Biochemist: An arginine juts from one strand of our target, beside a patch of phenylalanines. The target is a CSD domain-containing protein from Companilactobacillus, and the binder is an antibody Fv.

The target sequence is: MFTGKIVRFNKQRGFGFINNGDSDIFFFADSILNREDFYIQEGLEADFEVAPGYKGPQAVNITIKESEAE

The starting design is: VH: EVQLVQSGAEVKKPGSSVKVSCKASGYSFSYSDISWVRQAPGQGLEWMGVIIPVIDDINYAQKFQGRVTITADESTSTAYMELSSLRSEDTAVYYCARKPFSVSRTGQYWGQGTLVTVSS VL: NFMLTQPHSVSESPGKTVTISCTRSSGSFDNRGVQWYQQRPGSAPTTVIYENNKRASGVPDRFSGSIDSSSNSASLTISGLKTEDEADYYCQSTDYSTDITVFGGGTKLTVL

In silico complex, binder last:
Amino acid sequence: MFTGKIVRFNKQRGFGFINNGDSDIFFFADSILNREDFYIQEGLEADFEVAPGYKGPQAVNITIKESEAE
Amino acid sequence: EVQLVQSGAEVKKPGSSVKVSCKASGYSFSYSDISWVRQAPGQGLEWMGVIIPVIDDINYAQKFQGRVTITADESTSTAYMELSSLRSEDTAVYYCARKPFSVSRTGQYWGQGTLVTVSS
Amino acid sequence: NFMLTQPHSVSESPGKTVTISCTRSSGSFDNRGVQWYQQRPGSAPTTVIYENNKRASGVPDRFSGSIDSSSNSASLTISGLKTEDEADYYCQSTDYSTDITVFGGGTKLTVL
């Protein structure tokens, strides 16, 4: 289990990157478990797991965390 | 260590195509932006497009849409840019540039450039 | 789409400080909004500043970057100018919602 911030999100194509404090890790928008509860954008914090993908590691089982400003 | 090594200079006739290669080393090839940028003699840098190999996501500058094809070969860590229907104004140095997604030593790395000359 | 505007040229004496501006026509610079590249004659560009104000590996601390939100501009500042700093400098920004990249027109720095 990792915690990080979304640092890049291409809404038109449904992918982004989440930074774990060390590296930017690719994710598909469909890997966000609670995506319907949020407007997905840079700056959101999330808990996630890292799985081996076909072309390298990717973030999966992503849960966006509520913030004070939520 | 990050290196980008491009294919050699080419001389082409108008109406033909050119395909420039860019072999990358030093970081995971798939987890990077790989961009193509050209520079006509005496001119500035002009962005042509980008590929993100991990998801095969490709975006082109509107000016080159329909004439440029950017691809990547994961097995050889090599990106390619092909420009078709060449004209004399396509004479330029073509650069590949790579931005790894790692935080450490980040910043875009540039290939040495490939001169493409289009003349009759 | 947006444009990035740079002065065509700037000049300054060795030991002095120069600032090169980069003004964005629409939208704002974000946290990762501007990169700066140095290009010497006959050479490929190299990165000097990324993500607004971070120096690339091996770049001296006399190079710095900043953003001014009120004028929607970015600046590359070079203090303690040396003759080897004479080069063309380009700013660059990317719209990450579409992954489209724009370069400024470039600035020729002359060190007299």

How should I read the comparisons?

Structural biologist: Every structure and outcome here is computed, not measured. Numbering runs sequentially along each chain, with binder residues marked VH or VL. Each design is compared with the current lead, initially the starting design.

Biochemist: What happens with VH Ile52→Val / VL Ser97→Gln?

Structural biologist: The modelled interface deteriorates. Beforehand, VH Ile52 rests against target Phe15, while VL Ser97 only grazes the target from Phe9 to Gln12. The mutant cannot be placed reliably, so there are no new contacts to interpret, and neither mutation can be singled out.

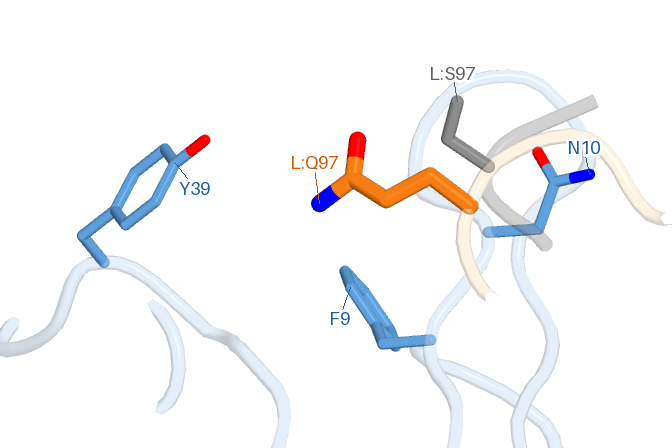
VL Ser97→Gln with target Phe9, Asn10 and Tyr39, showing the old side chain in gray, the new one in orange and target residues in blue. The close-ups each come from a single predicted structure, whose polar contacts are dashed; the description keeps to bonds found in a majority of the models.

Biochemist: And VH Pro53→Leu / VL Thr98→Ile?

Structural biologist: This pair is expected to help greatly, and both mutations enter the current lead. VH position 53, in CDR-H2, makes a backbone hydrogen bond to target Lys55 before and after, and VL position 98 stays at the fringe, near target Asn10. Elsewhere, VH Tyr31 gains a hydrogen bond to the backbone of target Phe26, while VH Asp57 leaves target Phe15 and VH Asn59 loses its bond to target Arg13. Removing proline may let the loop settle differently, but the contacts explain little of so large a gain, and the credit cannot be divided.

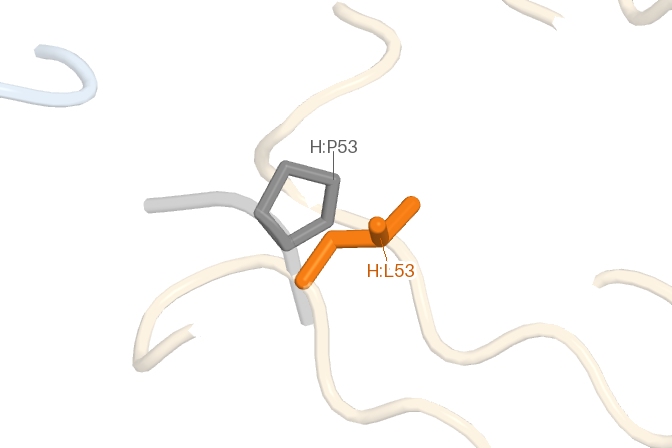
VH Pro53→Leu, with no target residue close enough to draw.

Biochemist: What about VL Tyr96→Asp, in CDR-L3?

Structural biologist: The modelled interface deteriorates sharply. The tyrosine lies against target Arg8, the arginine on the strand, whereas aspartate merely brushes target Gln12. The bond from VH Tyr31 to target Phe26 also goes. An acid might seem a natural partner for arginine, but no salt bridge forms. The ring probably offers a broad surface that a short carboxylate cannot replace.

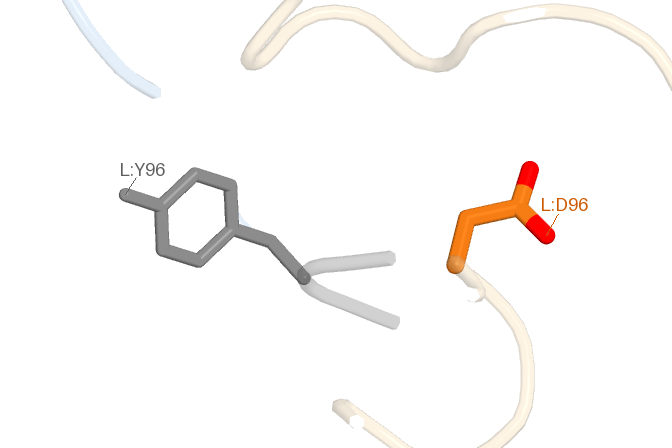
VL Tyr96→Asp, with the old binder laid onto the new pose and no target residue close enough to draw.

Biochemist: How does VH Ser30→Asp fare?

Structural biologist: The prediction is essentially unchanged, so serine stays. Either residue at this CDR-H1 position touches target Lys55, and the added negative charge finds no salt bridge with it. Merely putting opposite charges close together does not ensure a gain.

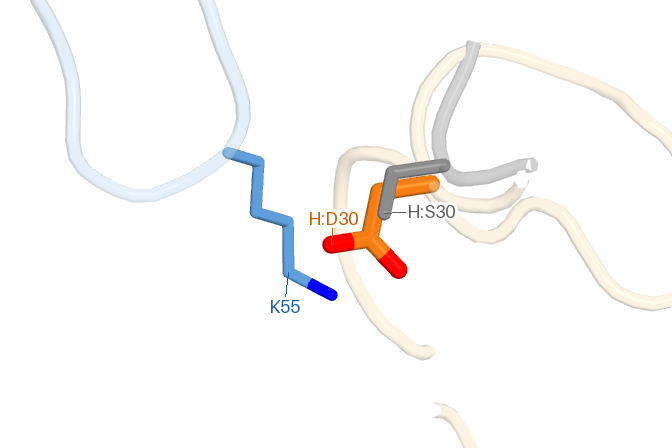
VH Ser30→Asp beside target Lys55.

Biochemist: What does VH Val103→Trp do in CDR-H3?

Structural biologist: It makes little difference and is not kept. Valine skims target Asp22 and Ser23, and tryptophan finds no consistent contact at all. The extra bulk apparently has nothing to settle against.

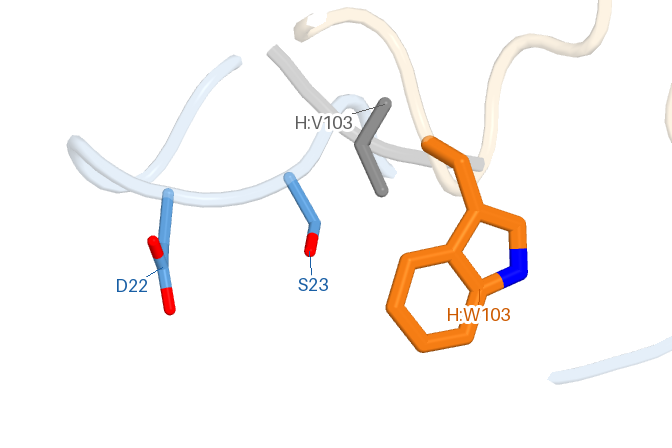
VH Val103→Trp with target Asp22 and Ser23.

Biochemist: Suppose VH Ile52→Val comes alone?

Structural biologist: The design is about level with the current lead, which keeps isoleucine. Valine, one carbon smaller, still meets target Phe15, and VH Ile55 picks up target Phe28. That casts suspicion on VL Ser97→Gln in the earlier pair, although the surrounding sequence has since changed.

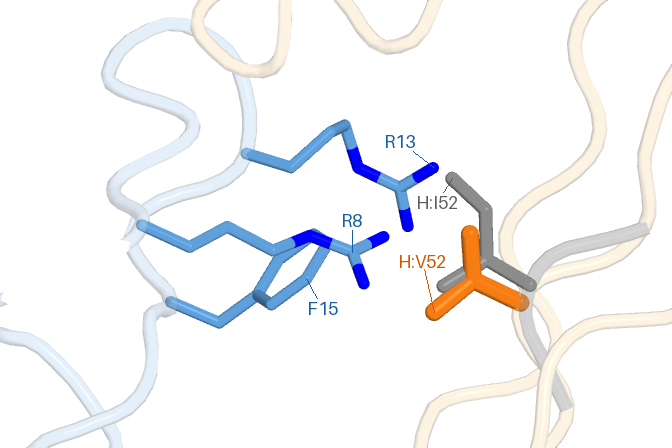
VH Ile52→Val with target Arg8, Arg13 and Phe15.

Biochemist: How about VH Tyr31→Arg / VH Ile55→Met?

Structural biologist: Together they are expected to hurt. VH Tyr31 fits against target Phe17, Phe26 and Gly56 and hydrogen-bonds to the target backbone at Phe26 and Pro57. Arginine there touches only target Pro57. VH Met55 keeps the isoleucine's contacts with target Phe15 and Phe26 and adds Phe28. Losing the ring is the more visible change, but either mutation could be responsible.

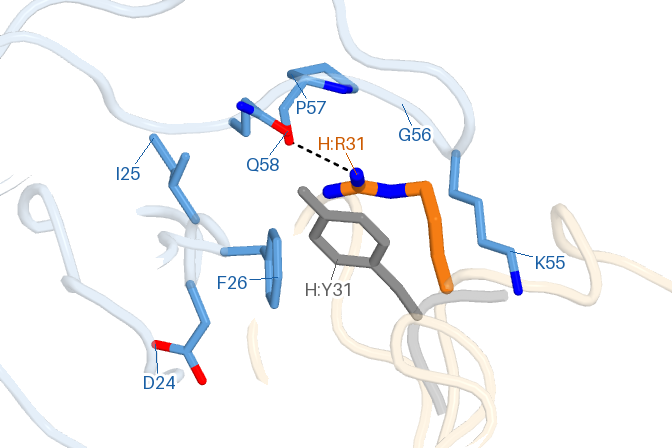
VH Tyr31→Arg with target Asp24 to Phe26 and Lys55 to Gln58.

Biochemist: And VH Tyr31→Gln by itself?

Structural biologist: The modelled interface holds steady, and tyrosine stays. Glutamine trades the ring's contacts for a hydrogen bond to the backbone of target Lys55, while VH Phe101 gains a backbone-to-backbone bond with target Asp24. These may compensate for the loss. Despite its many contacts, the tyrosine appears replaceable.

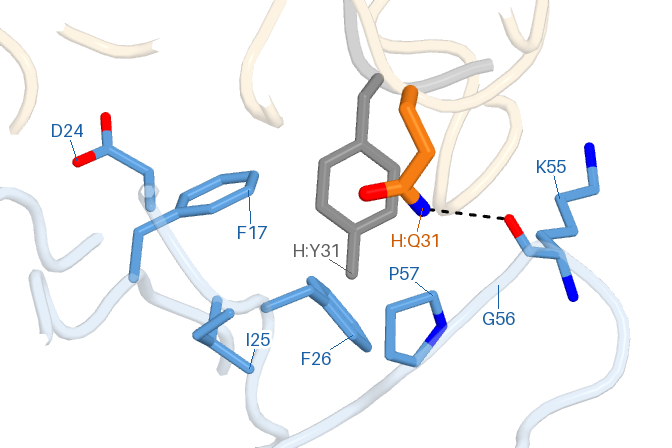
VH Tyr31→Gln with target residues including Phe17, Phe26, Lys55 and Pro57.

Biochemist: What comes of VH Leu53→Tyr?

Structural biologist: That mutation is expected to hurt. Tyrosine preserves the backbone bond to target Lys55 and also leans on that residue. VH Tyr31 gains contacts with target Lys55 and Gly56, as does VH Phe101 with target Asp24. However, VH Tyr31 loses its bond to target Phe26, VH Ser30 leaves target Lys55, and VH Asp57 no longer rests against target Arg13. The larger ring may push its neighbours into a less favorable arrangement.

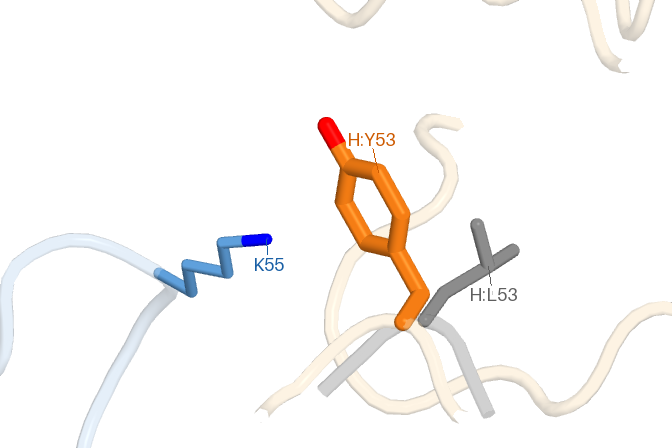
VH Leu53→Tyr beside target Lys55.

Biochemist: Further along that loop, what about VH Ile58→Thr?

Structural biologist: The modelled interface improves, and threonine joins the current lead. Both residues hydrogen-bond to target Arg13 through their backbone. The differences lie next door, where VH Asn59 regains its hydrogen bond to that arginine and VH Asp57 stops packing against it. A smaller, more polar side chain may act indirectly, by adjusting how the loop meets the arginine.

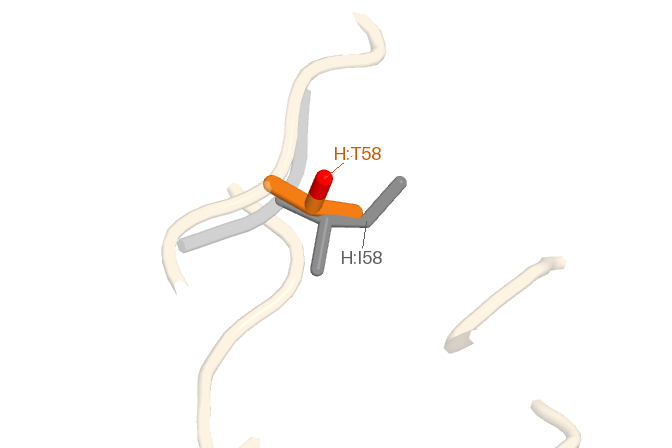
VH Ile58→Thr, with no target residue near enough to be shown.

Biochemist: What is the effect of VL Asn31→Ser?

Structural biologist: There is no appreciable change, so asparagine remains. It sits against target Glu42, whereas serine forms a hydrogen bond to that loop residue. One modest interaction seems to substitute for another.

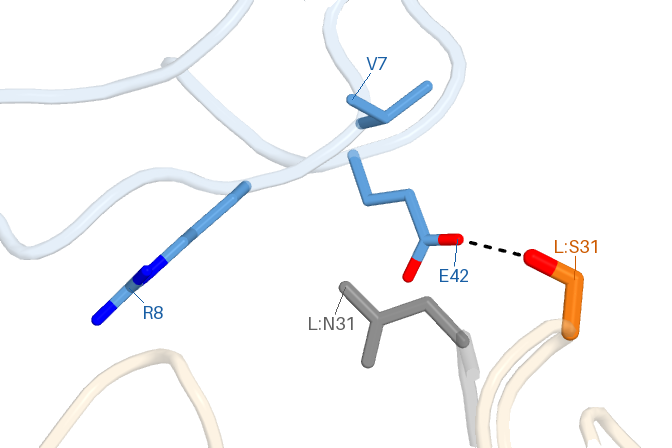
VL Asn31→Ser with target Val7, Arg8 and Glu42.

Biochemist: And VH Phe101→Tyr?

Structural biologist: It is expected to help and is carried into the current lead. Phenylalanine contacts target Arg8, Phe17 and Asp24. Tyrosine packs only against Phe17, but forms a backbone-to-backbone hydrogen bond with Asp24. New packing appears between VH Tyr31 and target Pro57, VH Asn59 and target Arg13, and VL Asp30 and target Glu42. Meanwhile, VH Tyr31 leaves target Phe17, and VH Val54 leaves target Phe15 and Phe17. The added hydroxyl has no evident partner, so the benefit may come from a small resettling across the interface.

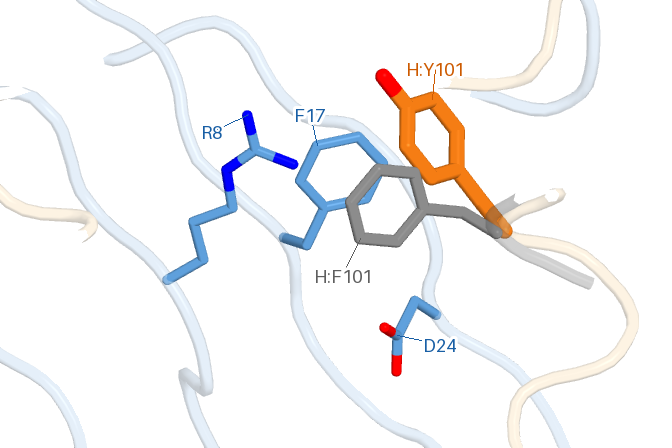
VH Phe101→Tyr with target Arg8, Phe17 and Asp24.

Biochemist: How does VH Ile55→Leu compare?

Structural biologist: Here the modelled interface deteriorates. Isoleucine nestles against target Arg13, Phe15 and Phe26. Leucine keeps both rings but exchanges Arg13 for Phe28, and neighbouring VH Asp56 loses its salt bridge to target Lys55. The two side chains are equal in size and similarly hydrophobic, so the position of the branch probably matters.

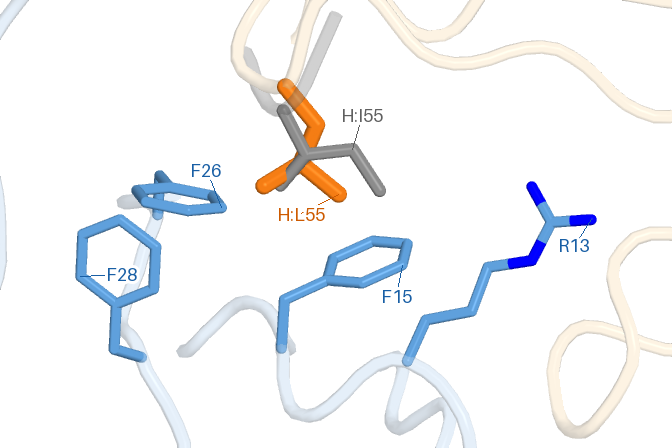
VH Ile55→Leu with target Arg13, Phe15, Phe26 and Phe28.

Biochemist: What happens with VH Tyr101→Thr / VL Tyr96→Val?

Structural biologist: The combination is expected to hurt badly. VH Thr101 has only glancing contact with target Arg8, Phe17 and Asp24, without the backbone bond. VL Val96 gives up target Arg8 and scarcely reaches Asn10. VH Tyr31 also loses contacts with target Phe26, Gly56 and Pro57, although VL Ile98 gains target Gln12. Both short side chains probably leave gaps, but their shares are unclear, since replacing VL Tyr96 alone with aspartate is already very costly.

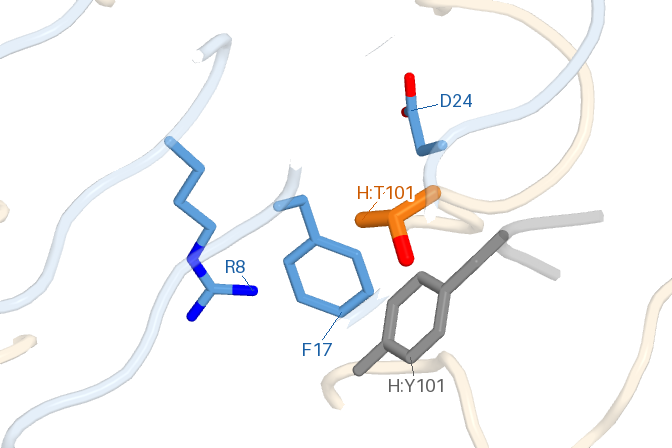
VH Tyr101→Thr with target Arg8, Phe17 and Asp24.

Biochemist: And VH Tyr101→Asn / VL Asp30→Asn?

Structural biologist: This design comes out roughly even, and the current lead stands. VH Asn101 still touches target Phe17 but lacks the backbone bond to Asp24. VL Asn30 stays against target Glu42, replacing a close approach of two negative charges with a hydrogen bond. VH Tyr31 and VH Val54 regain target Phe17, and the tyrosine also meets target Lys55. Relief of repulsion might offset a loss in CDR-H3, but neither mutation is isolated.

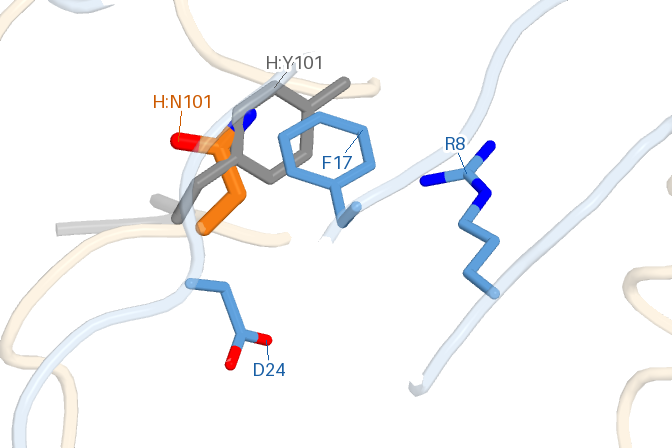
VH Tyr101→Asn with target Arg8, Phe17 and Asp24.

Biochemist: Which design ranks highest overall?

Structural biologist: The one carrying VH Pro53→Leu / VH Ile58→Thr / VH Phe101→Tyr / VL Thr98→Ile. Its modelled interface improves greatly on the starting design and is predicted with confidence.

Its sequence is: VH: EVQLVQSGAEVKKPGSSVKVSCKASGYSFSYSDISWVRQAPGQGLEWMGVIILVIDDTNYAQKFQGRVTITADESTSTAYMELSSLRSEDTAVYYCARKPYSVSRTGQYWGQGTLVTVSS VL: NFMLTQPHSVSESPGKTVTISCTRSSGSFDNRGVQWYQQRPGSAPTTVIYENNKRASGVPDRFSGSIDSSSNSASLTISGLKTEDEADYYCQSTDYSIDITVFGGGTKLTVL

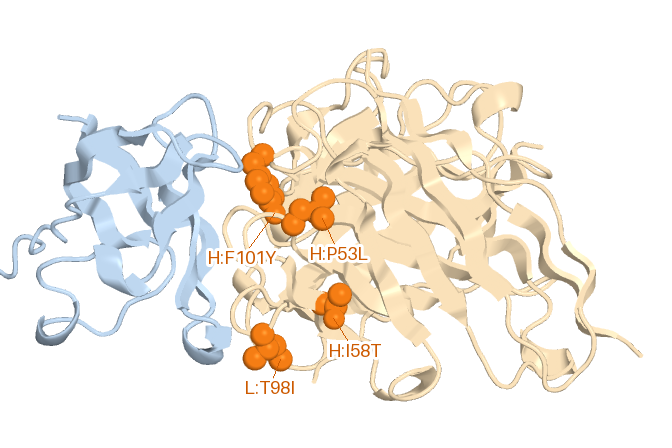
The whole final complex, with the target in pale blue, the binder in pale orange and side chains that differ from the start as orange spheres.

Biochemist: So what does this target want from a binder?

Structural biologist: The predictions favor hydrophobic cover for its phenylalanines, with acidic and polar partners for the basic residues around them. Target Phe15 and Phe26 suit isoleucine at VH 55, supported by isoleucine or valine at VH 52. Against target Phe17, VH 101 does better with tyrosine than phenylalanine, though asparagine is tolerated alongside VL Asn30. VH 31 accepts tyrosine or glutamine.

Target Arg8 takes the ring of VL Tyr96 and salt bridges from VH Asp33 and VL Asp99. Target Arg13 pairs with VH Asp57 and VH Asn59, and target Lys55 with VH Asp56 and VH Glu74. These acidic and polar partners are never varied, so their importance is inferred from contacts alone. The predictions also favor threonine at VH 58, and VH Leu53 together with VL Ile98.

They argue against small replacements for VL Tyr96, tyrosine at VH 53 and leucine at VH 55, and they show no reward for extra charge at VH 30 or extra bulk at VH 103.